Designing a nanobody against biotin carboxyl carrier protein

The target is the biotin carboxyl carrier protein of acetyl-CoA carboxylase from Eubacterium: MGIDDIKNLIREVSQADIDTFEYEENNTRVYISKNSGGNNVSENISTEKNITKTDIADINMDNKEENINEKEIISPLVGTVYLAPGENEEPFVSVGDKIEKGQIVAIVEAMKLMNEIEADCSGTLKKICVKNGEAVEYAQSLFIIEE

The starting nanobody, numbered sequentially along its chain, is: EVQLQASGGGLVQAGGSLRLSCAASGRTRYIQAMAWFRQAPGKEREFVTAIGFSGDSTSYTDSVKGRFTISRDNAKNTVYLEMNSLKPEDTAVYYCATRGVGGINKVESPEKIKYWGQGTQVTVSS

Modelled complex:
């Protein structure tokens, strides 16, 4: 297993809609757990990764932005997301806004029931991950907040 | 659709204190950040302070830091401004304001405000 294979694996797992990934090949075991709700029973299996950290660190140098005081606000249900209180109204939040825990940031409509989505953390809105009127899945990221 | 009613102004001597209230009514469910502005005679309306939805985030213009405290009671849809160590320069009509939705940065300039209260006069004598 080459370093390029590990980089591709990390990229694919990071982009995949899964919480955990486990792979074992000969004398190498890879276990990746994302901090995305659900139960993270075993997060840190470290010894097999030591020989690859140097190359991973070099790649991560280009991403020296604040290492991830970022939190996601996710949809707790499947439905249609609306980013504003009504059709012709301004969005609840815009990129750059200061967001407070408990603040309503979106509505997810399911079966004609409107579910107000509250921020579960405080910070600055970095990204809106969905478009108004988009179908969203359970645990899908709606917003990224930098604390 | 949102109405704001400011009250609590009055005449006070320098060094004194006042407490302003701003009660919101109408469509208040989605009101997030709220702010106080003031307008002295012959001057433009200027930002004084703002508070976010939960009350954890606050912002103050430099001239009032340490003297003014903003707070809110969401159960009563009311925002308060405690003004201490008042100076003659604080004499103005004080307006409460909101955009409705949006965080604290959406209420820190007059052009971003959608709803204004009628104002309450604060006069600080020397």
């Amino acid at each position: 297993m080459g370093i390029d294979d590990i980089k591709n694996l990390i990229r694919e797992v990071s982009q995949a809609d899964i919480d955990t990934f486990e792979y074992e090949e000969n004398n190498t075991r890879v276990y990746i757990s994302k901090n995305s709700g659900g139960n993270n029973v075993s997060e840190n299996i470290s010894t097999e990764k030591n020989i690859t950290k140097t190359d991973i660190a070099d790649i991560n140098m280009d991403n020296k932005e604040e290492n991830i005081n970022e939190k996601e606000i996710i949809s707790p249900l499947v439905g249609t997301v609306y980013l504003a209180p009504g059709e012709n109204e301004e969005p609840f939040v815009s990129v750059g806004d200061k967001i407070e825990k408990g603040q309503i940031v979106a509505i997810v409509e399911a079966m004609k029931l409107m579910n107000e989505i509250e921020a579960d953390c405080s910070g600055t809105l970095k990204k809106i991950c969905v478009k108004n009127g988009e179908a969203v899945e359970y645990a899908q990221s709606l917003f990224i907040i930098e604390e | 659709e949102v109405q704001l009613q400011a009250s609590g102004g009055g005449l006070v001597q320098a060094g004194g204190s006042l407490r302003l209230s701003c009660a919101a009514s109408g469509r208040t469910r989605y009101i997030q950040a709220m702010a106080w502005f003031r307008q002295a005679p012959g001057k433009e309306r200027e930002f004084v302070t703002a508070i976010g939805f939960s009350g954890d985030s606050t912002s103050y213009t430099d001239s009032v830091k340490g003297r003014f405290t903003i707070s809110r009671d969401n159960a009563k849809n009311t925002v308060y401004l405690e003004m201490n160590s008042l100076k003659p320069e604080d004499t103005a009509v004080y307006y409460c304001a909101t955009r409705g939705v949006g965080g604290i940065n959406k209420v820190e300039s007059p052009e971003k405000i959608k709803y204004w209260g009628q104002g309450t006069q604060v006069t600080v004598s020397s």

Every structure and every effect on binding described here is a computational prediction, not a measurement.

Trial 1 makes the swap G102→P in the binder's CDR3, and the result is a large predicted loss. The glycine forms a backbone-to-backbone hydrogen bond with target F92, whereas the proline variant has no reliable placement on the target. Proline adds bulk, restricts the backbone and lacks an amide hydrogen, so the loop may depend on glycine's small size or flexibility. The starting design remains the current lead.

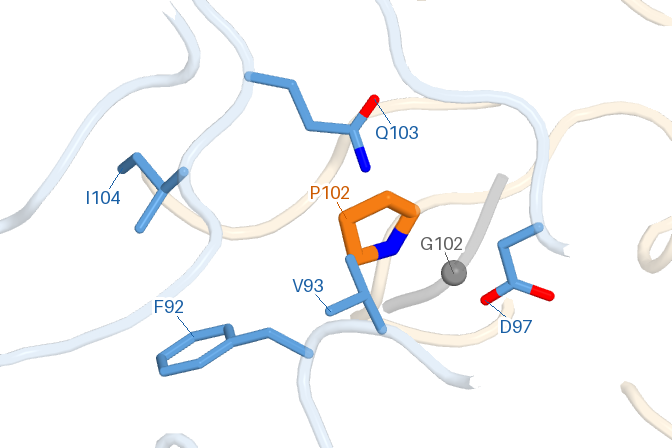
Binder G102→P near target F92, D97 and Q103, with the old side chain gray, the new one orange and target residues blue. Each close-up shows one of several predicted models, with close polar atoms joined by dashes; only those that persist from model to model count as bonds in the text.

Trial 2 combines Y30→M in CDR1, F53→D in CDR2 and G102→L in CDR3. It ranks far worse and is dropped. In the current lead, Y30 rests against target P85, F92, I104 and E116 and hydrogen-bonds to E116, while F53 lies against target G102 and Q103 and bonds to E100 through its backbone. The variant gives no dependable complex, and with both rings and the glycine gone at once, no single swap can be blamed.

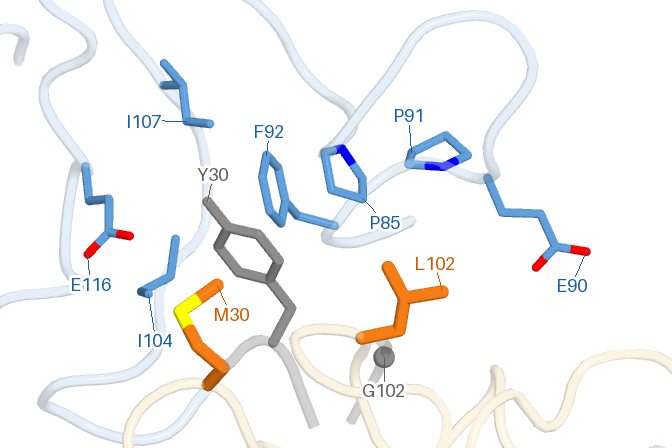
Binder Y30→M and G102→L, with target P85, F92, I104 and E116.

Trial 3 brings together R29→F in CDR1 with V101→T and I104→L in CDR3, and is expected to be a much weaker binder. Originally R29 forms a salt bridge with target E116, V101 sits against target P85, E90 and F92, and binder I104 leans on target K98. The variant cannot be placed with confidence and is discarded. Removing a charge pair or putting a hydroxyl on a largely nonpolar patch could each be costly, but this trial cannot separate them.

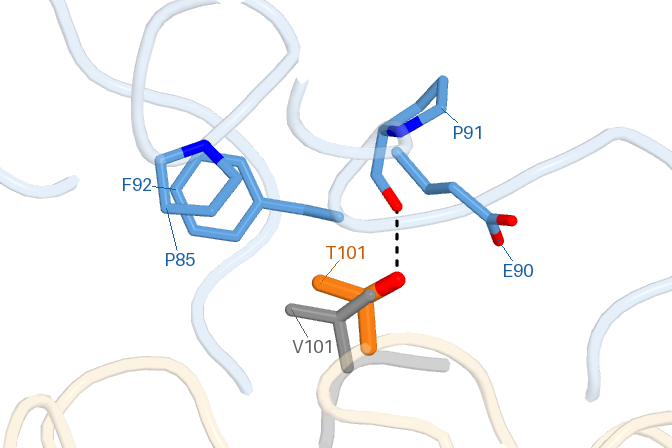
Binder V101→T, with target P85, E90, P91 and F92.

Trial 4, G52→H in CDR2, ranks about level with the current lead and is not kept. Glycine only grazes target E100, while histidine presses against it and forms a hydrogen bond. The binder also shifts. Its Y30 reaches target I107 but loses the bond to E116, its Q32 moves from target Q103 to I104, and its F53 loses the backbone bond to E100. The new contacts appear to be paid for with old ones.

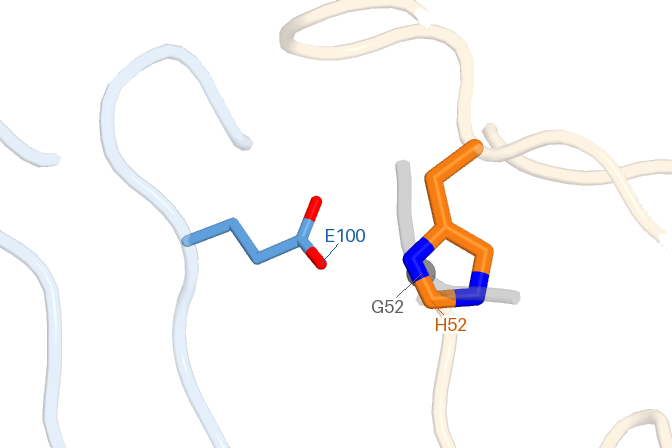
Binder G52→H, with target E100.

Trial 5 tests R99→S in CDR3, with essentially no predicted change. Arginine lies against target E90 and forms a salt bridge with it, but serine makes no lasting contact. The backbone bond between binder G102 and target F92 also disappears. Neither interaction seems indispensable, and salt bridges on a protein surface often add little because water competes for both charges. The current lead keeps R99.

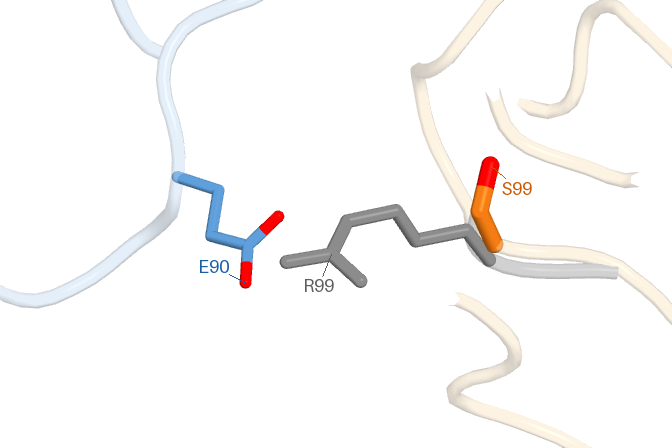
Binder R99→S, with target E90.

Trial 6 takes the binder's I104→L alone, and it ranks about the same. Isoleucine's contact with target K98 gives way to a backbone-to-backbone hydrogen bond with that residue. Meanwhile binder S54 no longer rests on target E100, and binder N105 loses its bond to D97. The swap is not kept, but its neutrality suggests that the loss in trial 3 owes more to the other swaps or to their combination.

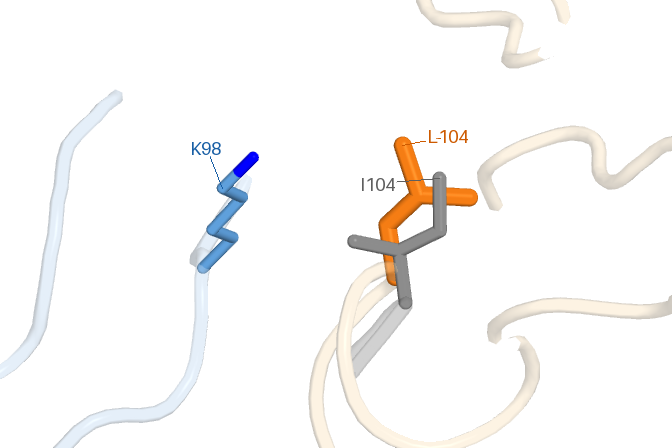
Binder I104→L, with target K98.

Trial 7, V101→M in CDR3, yields a predicted gain. Methionine keeps valine's contacts with target P85, E90 and F92 and also reaches P91, and the backbone of neighboring binder G102 picks up a hydrogen bond to target Q103. A longer, flexible, nonpolar side chain probably covers this surface of proline and phenylalanine rings more fully. The M101 design becomes the current lead.

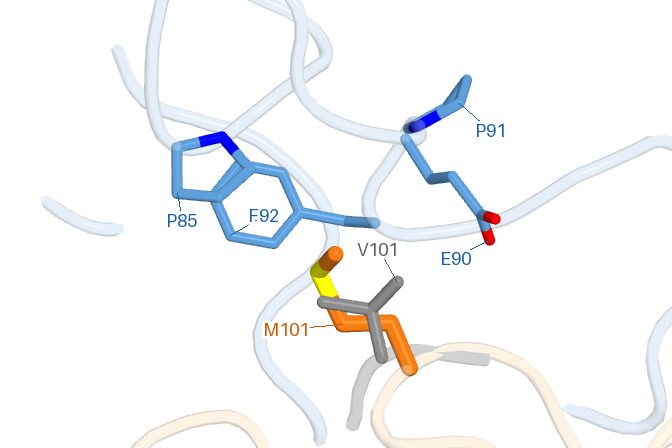
Binder V101→M, with target P85, E90, P91 and F92.

Trial 8 makes the swap G102→A in the binder and ranks far worse. The glycine backbone bonds to target F92 and Q103, but with alanine no convincing complex emerges. Alanine adds only a methyl group and retains its amide hydrogen. Together with the proline result, this suggests that the position has no room for a side chain or needs backbone angles that favor glycine. G102 stays.

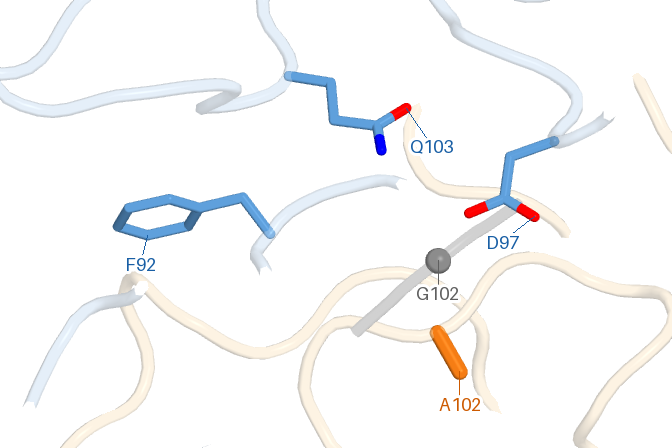
Binder G102→A, with target F92, D97 and Q103.

Trial 9 tries Y30→Q in CDR1, and a much weaker binder is expected. Tyrosine lies against target P85, F92 and I104 while hydrogen-bonding to E116, and the glutamine variant finds no reliable position. Glutamine can form hydrogen bonds, but that ability alone seems insufficient without a broad ring to cover the nonpolar patch. The swap is dropped.

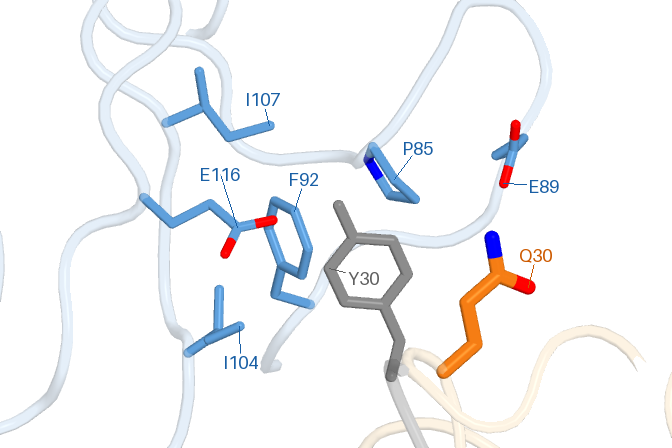
Binder Y30→Q laid onto the earlier design's pose, with target P85, F92, I104 and E116.

Trial 10, S54→D in CDR2, gives a predicted loss. Serine bonds to target E100 through both its backbone and its side chain. Aspartate keeps the backbone bond and still touches E100, but replaces the hydroxyl with a negative charge close to the glutamate's own. Binder S57 also loses its backbone bond to E100. Repulsion is the likely cause, and the current lead is unchanged.

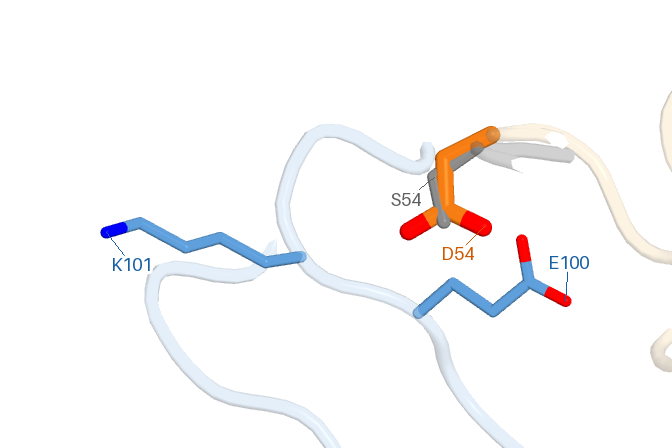
Binder S54→D, with target E100 and K101.

Trial 11 makes the swap Y30→F in CDR1, and the predicted loss is large. Phenylalanine retains the ring that meets target P85, F92 and I104 and lacks only the hydroxyl that bonds to E116, yet the complex can no longer be modelled with confidence. Read alongside the glutamine variant, this suggests that the site wants the ring and its polar tip together. Y30 stays.

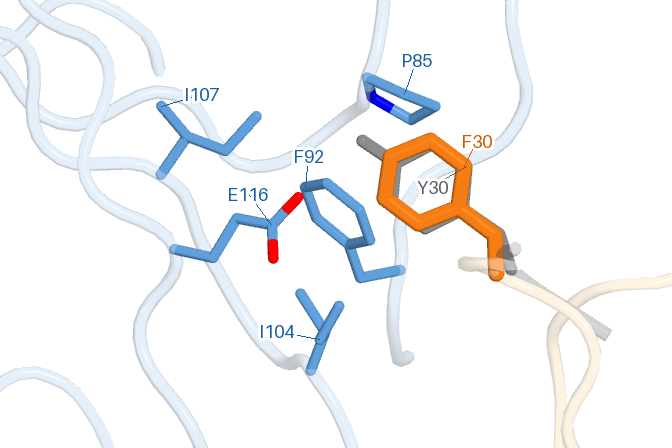
Binder Y30→F, with target P85, F92, I104 and E116.

With N105→H in CDR3, trial 12 ranks far worse. Asparagine nestles against target D97 and hydrogen-bonds to the backbone of target K98, while the histidine variant has no trustworthy placement. A bulkier ring may be unable to reproduce the geometry of the small amide against this strand, although there are no new contacts to confirm that. The swap is discarded.

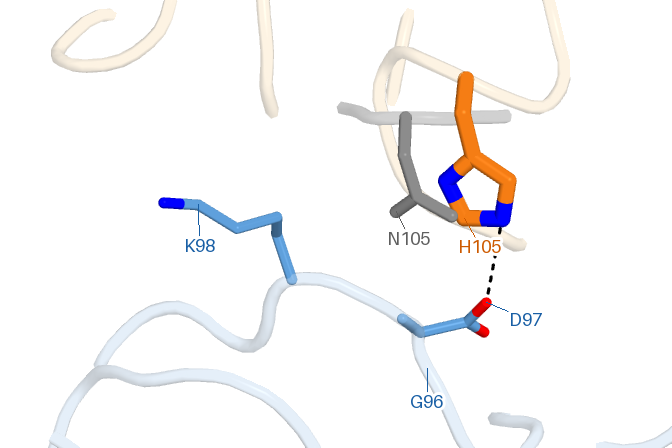
Binder N105→H, with target G96, D97 and K98.

Trial 13 introduces S57→Y in CDR2 and is expected to be a stronger binder. Serine contacts only target E100. Tyrosine gives up the side-chain bond to E100 but keeps the backbone bond, lies against K98 and E100, and hydrogen-bonds to the backbone of target G123. Binder D56 also gains a backbone bond to E100. The ring probably helps by covering the carbon portions of these charged side chains while carrying a hydroxyl to a more distant partner. Y57 joins M101 in the current lead.

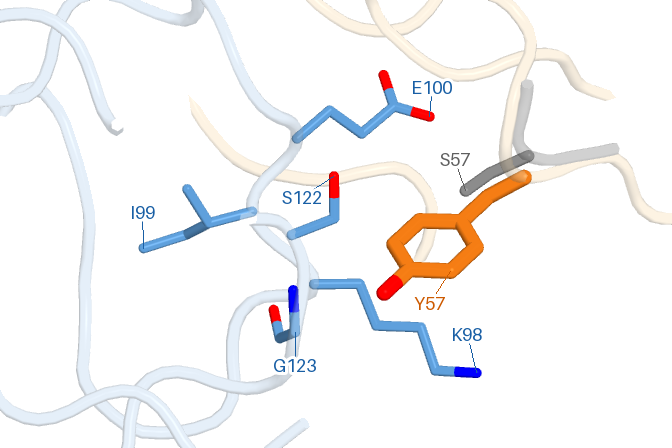
Binder S57→Y, with target K98, I99, E100, S122 and G123.

Trial 14 combines R29→Y and Y30→I in CDR1 with Y57→V in CDR2. A large predicted loss follows, and none is kept. The swaps remove R29's salt bridge to target E116, Y30's ring and hydroxyl, and Y57's reach toward target G123, and no dependable complex remains. The earlier single swaps make position 30 a plausible culprit, but the individual costs are unknown.

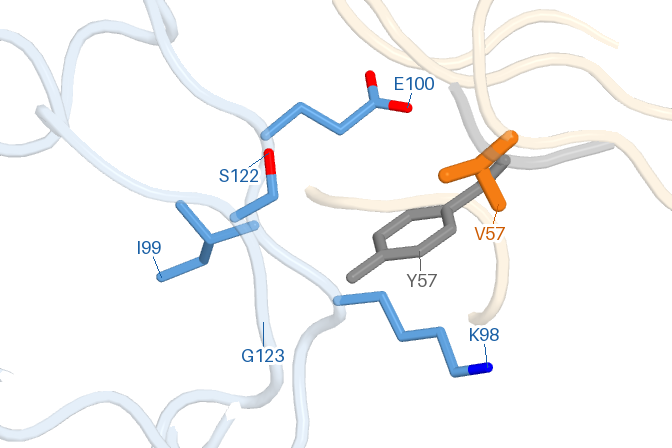
Binder Y57→V laid onto the earlier design's pose, with target K98, E100 and G123.

Trial 15 joins I31→V in CDR1 to F53→K and S54→N in CDR2, and ranks better. Binder position 31 has no persistent target contact before or after. K53 keeps the backbone bond to target E100 but gives up phenylalanine's packing against target E100, G102 and Q103. N54 preserves serine's contacts with E100 and adds a hydrogen bond to the backbone of target K101.

Elsewhere, binder Y57 now touches target I99 and S122, and the backbone of binder G103 bonds to target D97, while N105 loses a bond to D97. The gain may reflect a better seating of CDR2, but it cannot be assigned to one swap. All three enter the current lead.

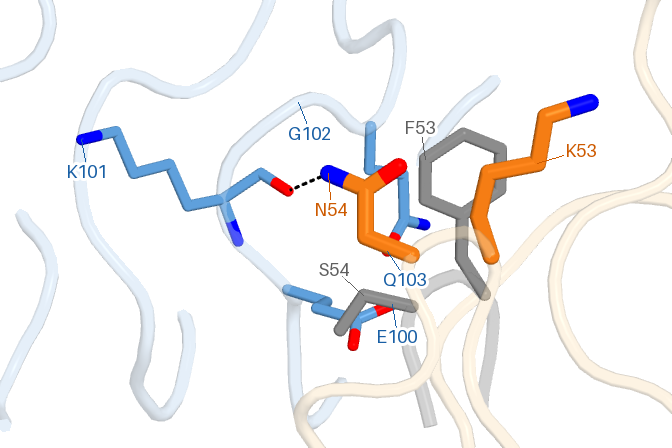
Binder F53→K and S54→N, with target E100, K101, G102 and Q103.

Trial 16 tests N54→T in CDR2, and predicted binding is about unchanged. Threonine retains the backbone bond and packing at target E100. It trades asparagine's bond to the target K101 backbone for a side-chain bond to E100 and contact with target G102. The position seems to accept different small, neutral, polar residues, in contrast to aspartate. The current lead keeps N54.

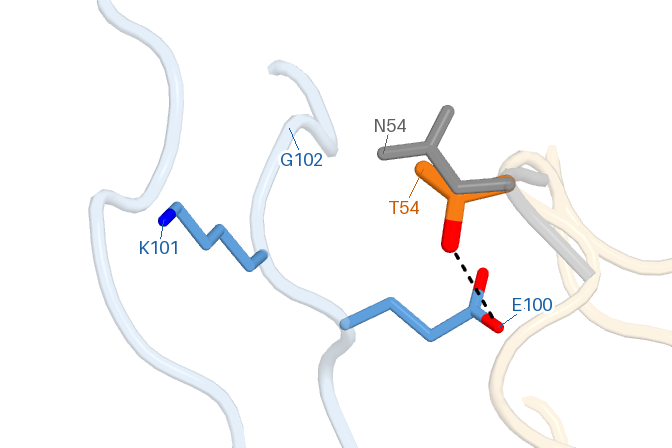
Binder N54→T, with target E100, K101 and G102.

Trial 17, M101→R in CDR3, ranks worse. Arginine still touches target P85 and F92, and gains a salt bridge to E89 and a hydrogen bond to the E90 backbone. However, it loses methionine's packing against E90 and P91. Nonpolar coverage appears to be worth more here than the added polar contacts, so M101 stays.

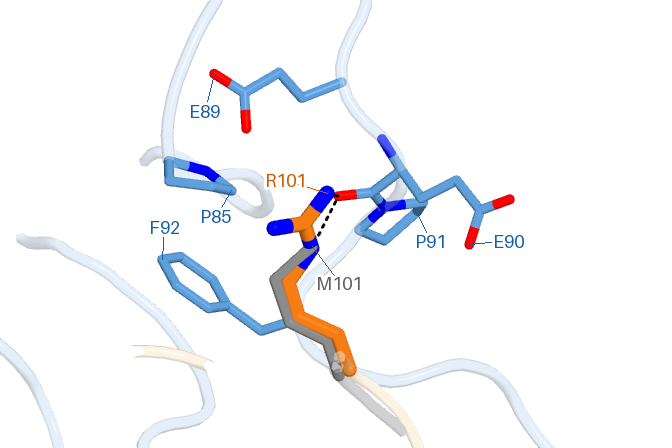
Binder M101→R, with target P85, E89, E90, P91 and F92.

The best design comes from trial 15 and carries I31→V, F53→K, S54→N, S57→Y and V101→M. It ranks far better than the start, though its predicted interface is only moderately confident.

Its sequence is: EVQLQASGGGLVQAGGSLRLSCAASGRTRYVQAMAWFRQAPGKEREFVTAIGKNGDYTSYTDSVKGRFTISRDNAKNTVYLEMNSLKPEDTAVYYCATRGMGGINKVESPEKIKYWGQGTQVTVSS

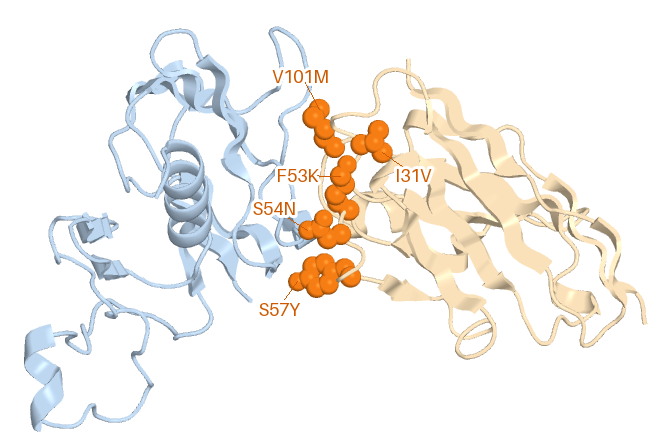
The final complex, with the target pale blue, the binder pale orange and side chains that differ from the start as orange spheres.

The predictions favor a binder that covers the target's nonpolar patch around P85, P91, F92 and I104. That calls for tyrosine at binder position 30, with its hydroxyl reaching target E116, and a long nonpolar side chain such as methionine at 101. They also favor glycine at binder 102, whose backbone meets target F92 and Q103, and asparagine at 105 against target D97 and K98.

Around target E100, the favored arrangement is a CDR2 loop that offers backbone hydrogen bonds, with a small neutral polar residue at binder 54 and tyrosine at 57 reaching toward target G123. Binder R27, R29, R99 and K106 pair with target E89, E116, E90 and D97, respectively, but only R99 is changed on its own, and it appears dispensable.

The predictions argue against removing either the ring or the hydroxyl of binder Y30, adding a side chain at 102, putting histidine at 105, placing a negative charge at 54, or trading the nonpolar coverage at 101 for a salt bridge.